# Mutational analysis of a nanobody designed against PaREP6

The target was PaREP6 from the TACK group: MERTVEELREYEEEAREIRKRRANWDFINSQSPRIRAALIYYIEKGDLRIAQKLSGLPLEDFREMLRRAGIPTTYF

The starting nanobody, numbered sequentially along its chain, was: QLQLVESGGGLVQAGGSMRLSCAASGTLDDYRLGWHRQAPGKQRELVAKILLDITSYDDSVKGRFTISRDNTKNTVYLQMNSLKVEDTAVYYCAARSVLRLGSRYWGQGTQVTVSS

Computed backbone of the complex, before any changes:
Amino acid sequence: MERTVEELREYEEEAREIRKRRANWDFINSQSPRIRAALIYYIEKGDLRIAQKLSGLPLEDFREMLRRAGIPTTYF
Amino acid sequence: QLQLVESGGGLVQAGGSMRLSCAASGTLDDYRLGWHRQAPGKQRELVAKILLDITSYDDSVKGRFTISRDNTKNTVYLQMNSLKVEDTAVYYCAARSVLRLGSRYWGQGTQVTVSS
Repeated sequence: MERTVEELREYEEEAREIRKRRANWDFINSQSPRIRAALIYYIEKGDLRIAQKLSGLPLEDFREMLRRAGIPTTYF
Repeated sequence: QLQLVESGGGLVQAGGSMRLSCAASGTLDDYRLGWHRQAPGKQRELVAKILLDITSYDDSVKGRFTISRDNTKNTVYLQMNSLKVEDTAVYYCAARSVLRLGSRYWGQGTQVTVSS
């Protein structure tokens, strides 16, 4: 396994852990099923565009949901 | 730009203890923090890392070294106990952003010398 690939996997795992640990799960679990699923998808995958499409919200509204849920935005 | 400055290194007898500090120029909230070391003739190796409250150690230091941080002081520490001659190295503080790929910062290093 190449060092660069291993480092990217570690980075992704650490970012997922931060998103998961900072998330307000009471807020997430109180949302509609569609919004809840989109927020959980972002926590697990970190893919803003796919999560935003799943939510059915415009991008800025989805970003606001992430802020309210306490989920930091990560770039990979 | 995050700047890191190590302190606390020096000469210590085997079996002794030493605490390294790494002061940061800004908040450490979204960083994986770590200590690396490089002994003469060897590659730099990760010794300990901390992300939030999750710590991990190289097997060679497990049980003897403790990494910790104080977010109010923007400082990360390495407590080194039961020091061995094999721990002699330059110790480097490192911070890696977990929110932005490619944001990694290193200190200048501090020498730790363990004498028998």

All structures and outcomes were computational predictions, and nothing was measured in the laboratory.

## V98Y

With V98Y in place, predicted binding fell below that of the starting design, which served as the initial reference. The mutation replaced a small branched side chain in the binder's CDR3 with a large aromatic one. Neither design could be placed reliably on the target, so no contact explained the decline, and Val98 was kept.

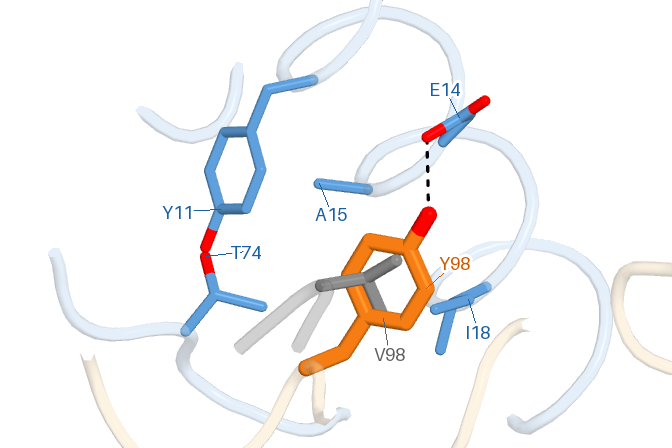
V98Y with target Tyr11, Glu14 and Ile18, showing the old side chain in gray, the new one in orange and target residues in blue. In every panel, a dashed line is a polar contact in that particular model; the text follows the consensus of the predictions, so the two can differ.

## D30R/L51V/L99F

When the binder took on D30R/L51V/L99F, its modelled engagement with the target was impaired. These mutations reversed a charge in CDR1, shortened a hydrophobic side chain in CDR2 and introduced an aromatic ring in CDR3. The binding mode remained uncertain and the loss could not be assigned to any one of them. The candidate was discarded.

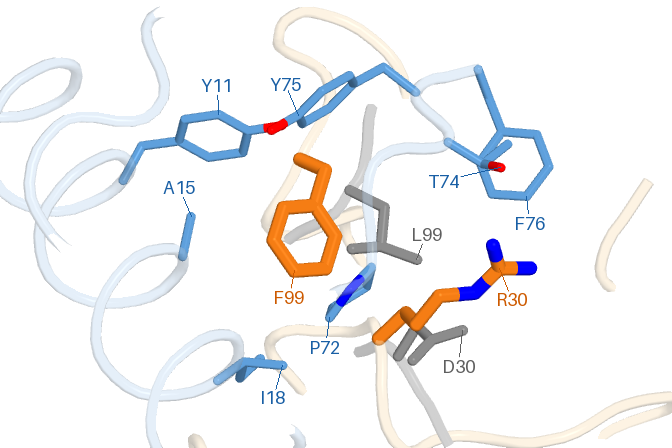
L99F and D30R, with target residues including Ala15, Ile18, Pro72 and Thr74.

## L101I

With L101I included, the binder was predicted to track the reference closely. Isoleucine has the size and hydrophobic character of leucine but branches nearer the backbone, making this a conservative CDR3 mutation. Alone, it did not settle the nanobody into a defined position, and the reference was unchanged.

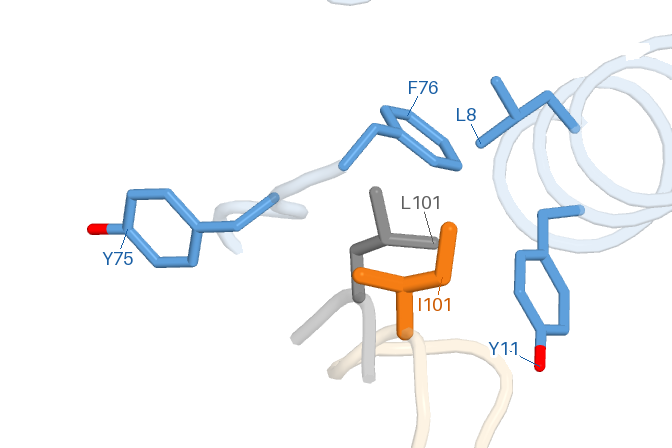
L101I with target Leu8, Tyr11, Tyr75 and Phe76.

## R32Q

The R32Q variant appeared, in the prediction, to bind less strongly than the reference. Glutamine kept this CDR1 position polar while giving up the positive charge and some of the reach of arginine. Without a dependable model of either complex, it was unclear which property mattered. The binder retained Arg32.

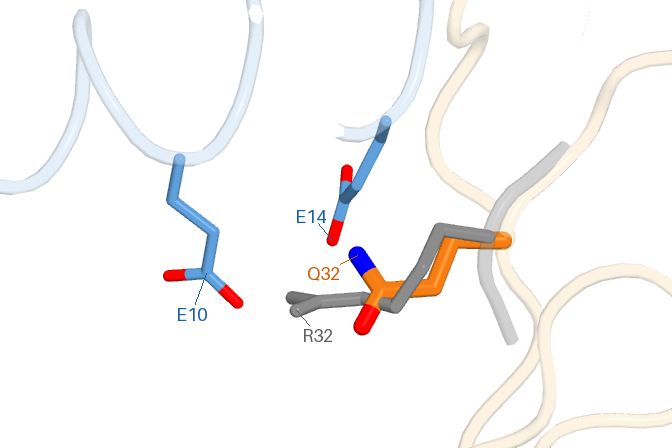
R32Q with target Glu10 and Glu14.

## L51I

Making L51I in this binder lowered computed binding, and the mutation was dropped. Like the valine tried earlier at this CDR2 position, isoleucine branches at the β-carbon. Such branching may have been unfavorable here, although the valine had come with other mutations and no reliable contacts supported the inference.

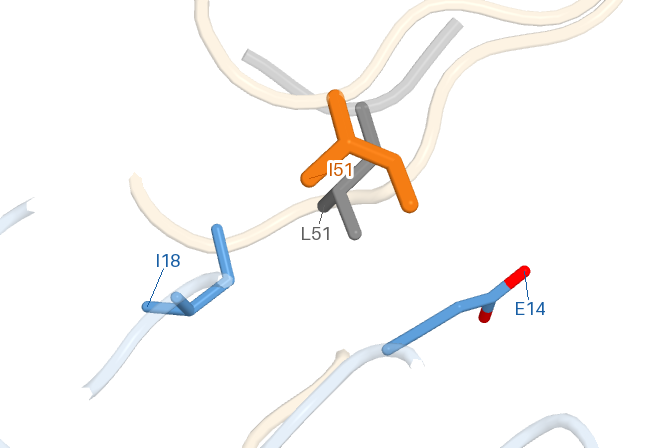
L51I with target Glu14 and Ile18.

## D30Y/V98L/L99D

With D30Y/V98L/L99D in place, predicted binding declined. CDR1 exchanged an acid for an aromatic residue, while CDR3 gained bulk at position 98 and a negative charge at the formerly hydrophobic position 99. The complex was still poorly defined, leaving the cause unresolved, and none of these mutations was kept.

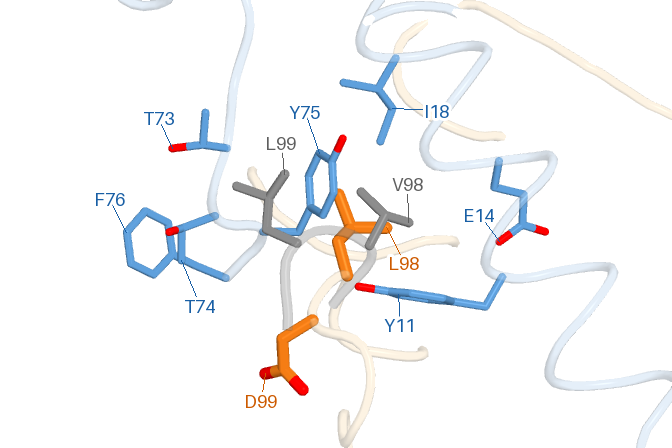
V98L and L99D, with target residues including Tyr11, Ile18, Thr74 and Tyr75.

## L101P

When the binder took on L101P, its expected engagement was preserved. Proline restricts the backbone and removes an amide hydrogen-bond donor, so it can alter a loop considerably. Its neutrality in a binder with no settled orientation, however, said little about what a formed interface would tolerate. The reference stood.

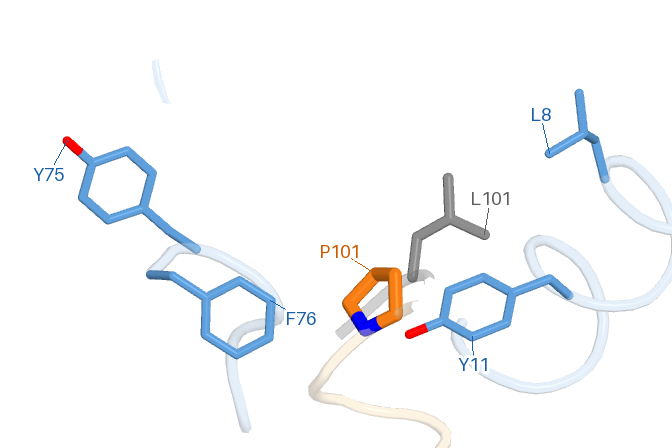
L101P with target Leu8, Tyr11, Tyr75 and Phe76.

## L52H

The candidate carrying L52H was predicted to underperform the reference and was set aside. Histidine put a polar ring where CDR2 had carried an aliphatic side chain. The loss of hydrophobic surface was a possible cause, but the placement was too uncertain to identify an affected contact.

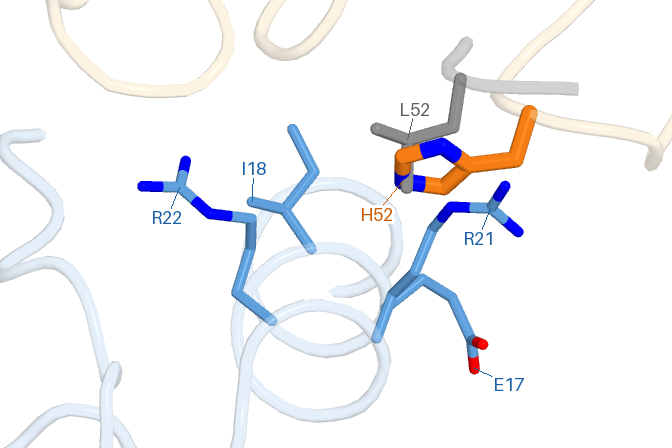
L52H with target Glu17, Ile18, Arg21 and Arg22.

## D29Y

The D29Y variant seemed to bind about as strongly as the reference in the model. Replacing a short acidic CDR1 side chain with a phenolic ring was a substantial chemical change, yet it produced no well-defined complex. The starting design remained the reference.

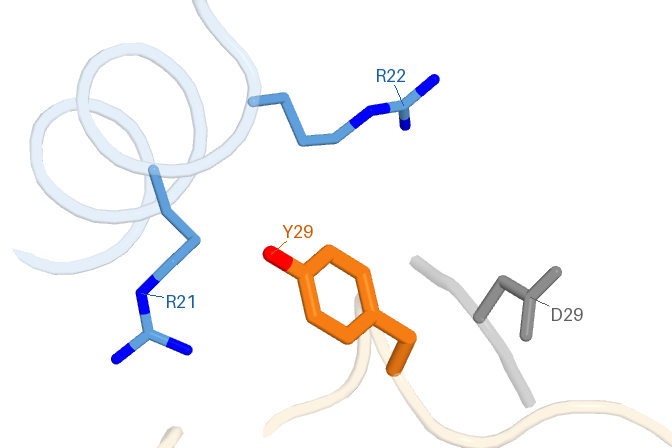
D29Y with target Arg21 and Arg22.

## L51F/S97N/L101I

Making L51F/S97N/L101I raised predicted binding, and this candidate became the reference. The nanobody now had a defined position on the target. In CDR2, Phe51 lay against the target's helical residues Glu14, Glu17 and Ile18. In CDR3, Ile101 nestled among target Tyr11, Thr74 and Phe76 and formed a main-chain hydrogen bond with the backbone of Tyr75, whereas binder Asn97 only grazed Tyr11.

A phenyl ring plausibly suited the surface offered by isoleucine and the aliphatic stems of the glutamates. No single mutation could be credited, although the neutral result for L101I alone suggested that at least one of its companions was needed.

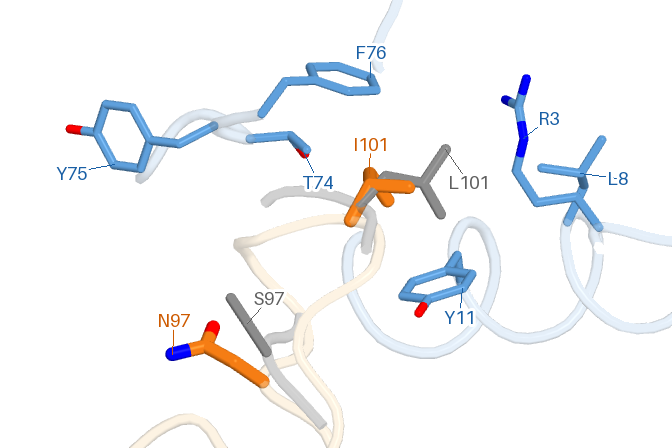
L101I and S97N, with target residues including Tyr11, Thr74, Tyr75 and Phe76.

## L99F

With L99F added to the new reference, computed binding rose, and the mutation was carried forward. Binder Leu99 had rested against target Pro72. Phe99 retained that contact and the backbone hydrogen bond to Tyr75 while also reaching Ala15, Ile18 and Thr74. Nearby, binder Leu52 gained contact with target Ile18 as binder Val98 lost it.

The larger ring probably filled the space between the target's helix and loop more completely. The same mutation had been part of the unsuccessful D30R/L51V/L99F candidate, where the other changes or the lack of a defined interface may have masked its value.

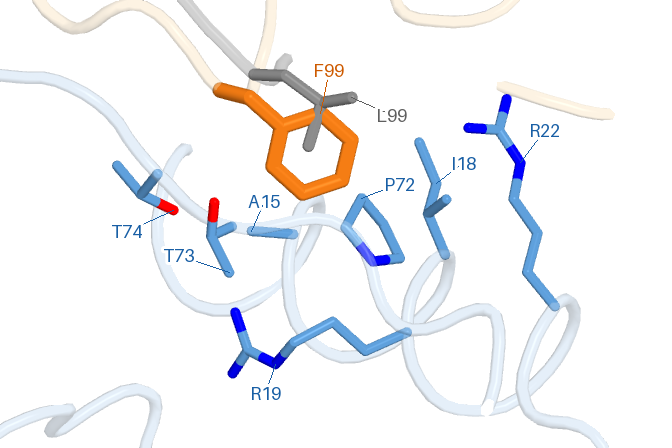
L99F with target residues including Ala15, Ile18, Pro72 and Thr74.

## N97L

When the binder took on N97L, its predicted engagement was severely impaired, so Asn97 was kept. Both side chains made only marginal contact with target Tyr11, and the packing against target Ile18 shifted from binder Leu52 back to Val98. These small differences did not explain so large a loss. One possibility was that a compact polar residue supported the CDR3 conformation in a way that leucine could not.

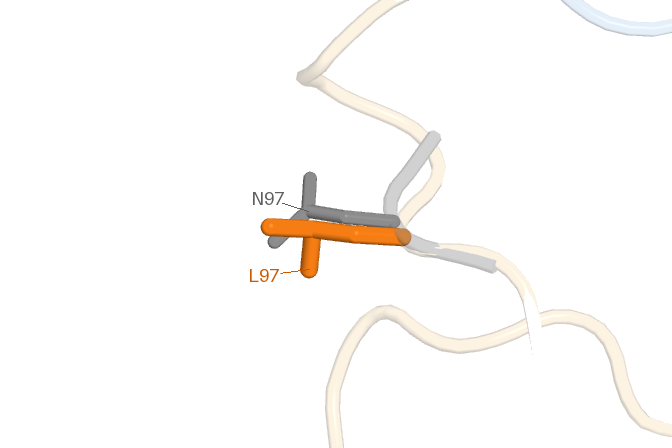
N97L, with no target residue close enough to be drawn.

## F99L/I101G/R104D

With F99L/I101G/R104D included, the binder was expected to fall far short of the reference, and the candidate was rejected. It could no longer be positioned with confidence. In the reference, binder Phe99 and Ile101 had each bridged the target's helix and loop while hydrogen-bonding to the Tyr75 backbone, and binder Arg104 had made no persistent contact.

Shrinking one hydrophobic anchor and replacing the other with flexible glycine probably undermined the hold of CDR3, although a contribution from the charge reversal could not be excluded.

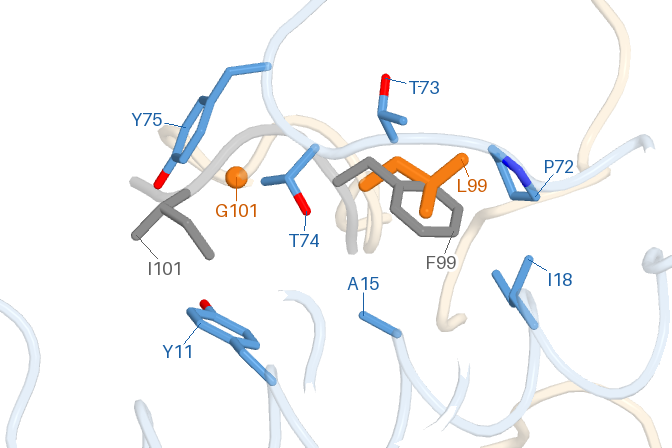
F99L and I101G, with target residues including Tyr11, Ile18, Pro72 and Tyr75.

## I54K

The I54K variant appeared to bind more strongly than the reference in the prediction, and replaced it. Neither isoleucine nor lysine at this CDR2 position touched the target consistently, and the only contact change was the loss of packing between binder Leu52 and target Ile18. The contacts therefore left the gain unexplained. Lysine may simply have suited a solvent-facing position better than a hydrophobic residue did.

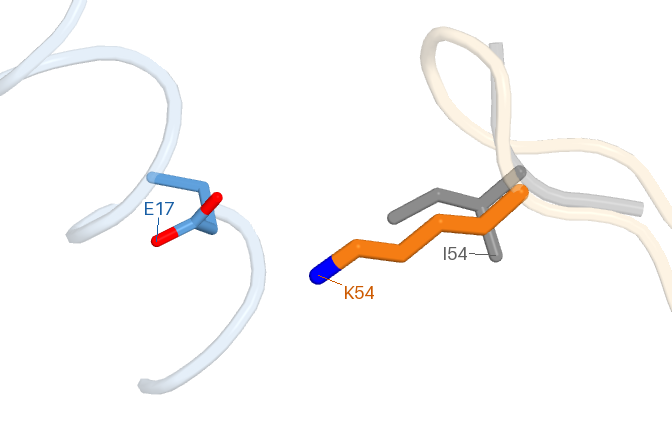
I54K with target Glu17.

## R32N/D53E

Making R32N/D53E increased modelled binding, and both mutations entered the reference. Binder Arg32 had formed a salt bridge with target Glu10 and leaned against Glu14, whereas the shorter Asn32 hydrogen-bonded to Glu14. At binder position 53, glutamate maintained the salt bridge that aspartate had made with target Arg21.

The additional methylene may have eased the geometry of that ion pair, but the two mutations were not separated. Since R32Q had been unfavorable in the starting design, removing the positive charge at position 32 could not be considered beneficial in itself.

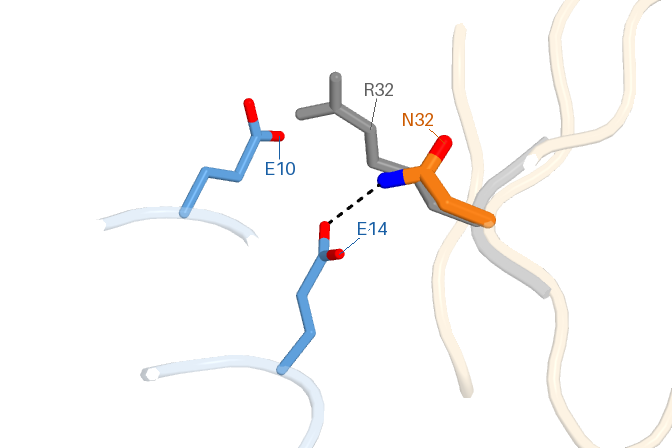
R32N with target Glu10 and Glu14.

## R104E

With R104E in place, predicted binding stayed level. Neither side chain at this CDR3 position engaged the target steadily, which probably explained why a full charge reversal was tolerated. Elsewhere, binder Asn32 gained packing against target Glu14, and binder Val98 against target Ala15, without evident benefit. The mutation was not retained.

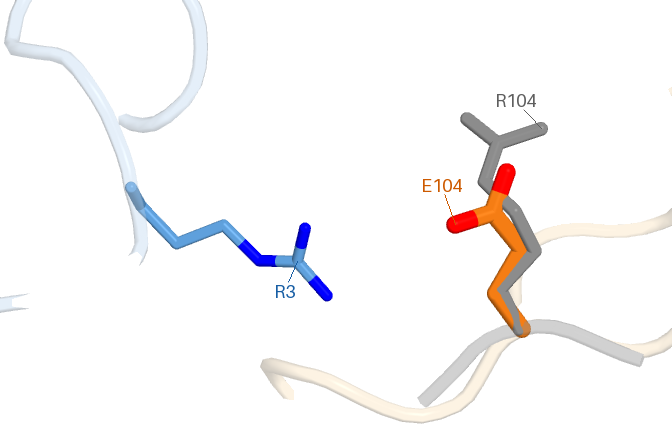
R104E with target Arg3.

## E53D/F99L

When the binder took on E53D/F99L, restoring two starting residues, its computed engagement was greatly weakened. Asp53 did not maintain the salt bridge with target Arg21, and binder Leu52 lost contact with target Glu17. Leu99 still met target Ala15, Ile18 and Pro72 and kept the backbone bond to Tyr75, but no longer reached Thr73 or Thr74.

Both smaller side chains thus gave up contacts, and either could have driven the decline. Aspartate had reached Arg21 in an earlier reference, so its shortcoming here seemed to depend on the surrounding sequence. Glu53 and Phe99 were kept.

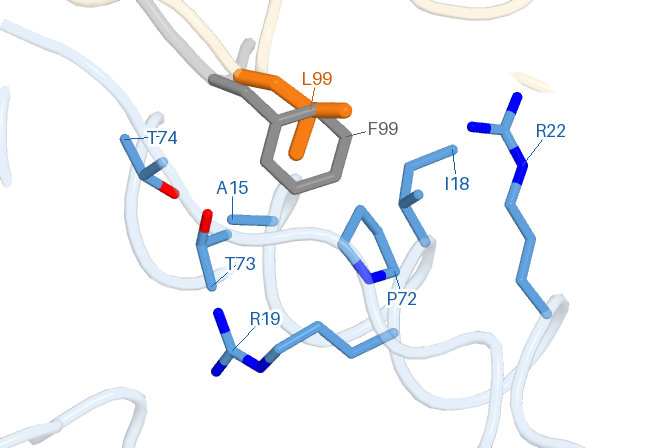
F99L with target residues including Ala15, Ile18, Pro72, Thr73 and Thr74.

## L52F/N97S/R100L

The candidate carrying L52F/N97S/R100L was predicted to underperform the reference and was not adopted. Binder Phe52 added target Ile18 to the Glu17 and Arg21 contacts made by leucine. Leu100 settled against target Tyr75, where arginine had only brushed Tyr11 and Tyr75, and Ser97 remained as peripheral to Tyr11 as asparagine had been. Binder Val98 also gained contact with target Ala15 and Ile18.

Despite this added packing, the backbone of binder Gly102 lost its hydrogen bond to target Tyr11. This suggested a less favorable CDR3 conformation, consistent with the earlier sensitivity of position 97, although no individual mutation could be blamed.

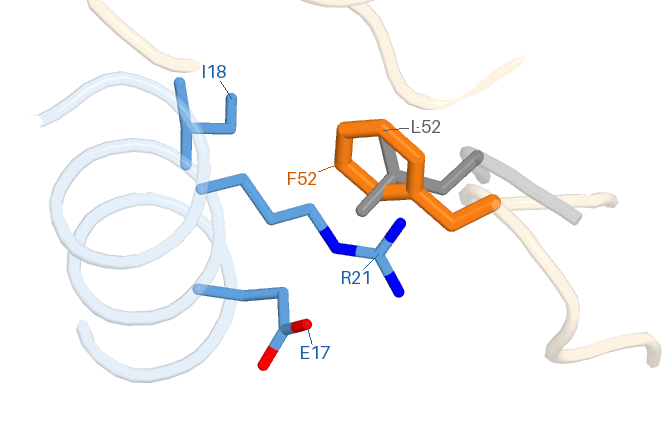
L52F with target Glu17, Ile18 and Arg21.

## R96K

Making R96K left predicted binding essentially unchanged. In CDR3, lysine reproduced the salt bridges of arginine with target Glu10 and Glu14, as well as its packing against Tyr11, while binder Asn32 gained packing against Glu14. A long, positively charged side chain therefore seemed sufficient, with no specific need for the guanidinium group. The reference retained Arg96.

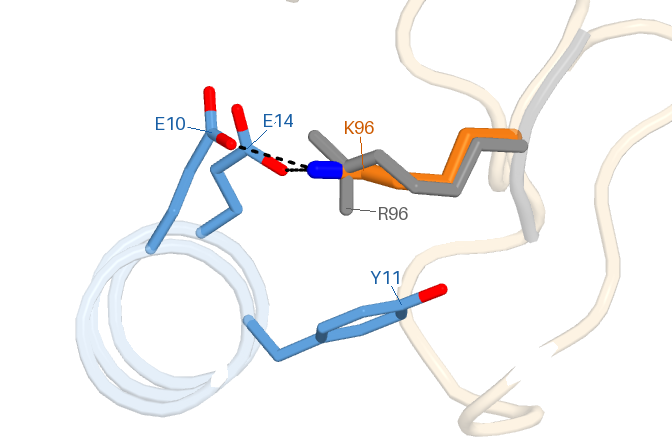
R96K with target Glu10, Tyr11 and Glu14.

## R32N/L51F/D53E/I54K/S97N/L99F/L101I

The best design overall was the reference established by R32N/D53E, which also carried L51F/S97N/L101I, L99F and I54K. It had a confidently modelled interface and was predicted to bind far better than the starting nanobody.

Its sequence was: QLQLVESGGGLVQAGGSMRLSCAASGTLDDYNLGWHRQAPGKQRELVAKIFLEKTSYDDSVKGRFTISRDNTKNTVYLQMNSLKVEDTAVYYCAARNVFRIGSRYWGQGTQVTVSS

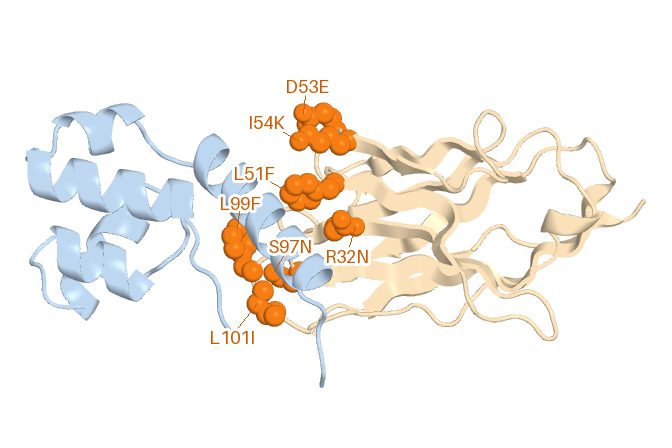
The whole final complex, with the target in pale blue, the binder in pale orange and the side chains that differ from the start as orange spheres.

The predictions favored a binder whose CDR3 spanned the target's helical face and the loop from Pro72 to Phe76. Binder position 99 was best served by an aromatic ring reaching from target Ala15 and Ile18 to Pro72, Thr73 and Thr74, a preference supported by a single mutation. Position 101 supplied a hydrophobic side chain against target Tyr11, Thr74 and Phe76. Both positions hydrogen-bonded to the Tyr75 backbone, while the main chain of binder Gly102 bonded to Tyr11. Along the helix, binder Phe51 covered Glu14 and Ile18, Leu52 met Glu17 and Arg21, and Val98 rested on Glu14.

Around this core, the favored design complemented the target's charges. Binder Lys49 paired with target Glu10, arginine or lysine at position 96 paired with Glu10 and Glu14, and Asn32 hydrogen-bonded to Glu14. At the basic end of the site, binder Glu53 and Asp30 paired with target Arg21 and Arg22, respectively. The binder's Asn97 and Lys54 were also preferred, despite making little or no direct contact.

The predictions argued against leucine at binder position 97 and against combinations that shrank Phe99 together with Ile101 or Glu53. With less structural support, they also disfavored V98Y, R32Q, L51I and L52H in the starting design. Extra hydrophobic contact was not enough in itself, and appeared most useful when the backbone hydrogen bonds between CDR3 and the target were preserved.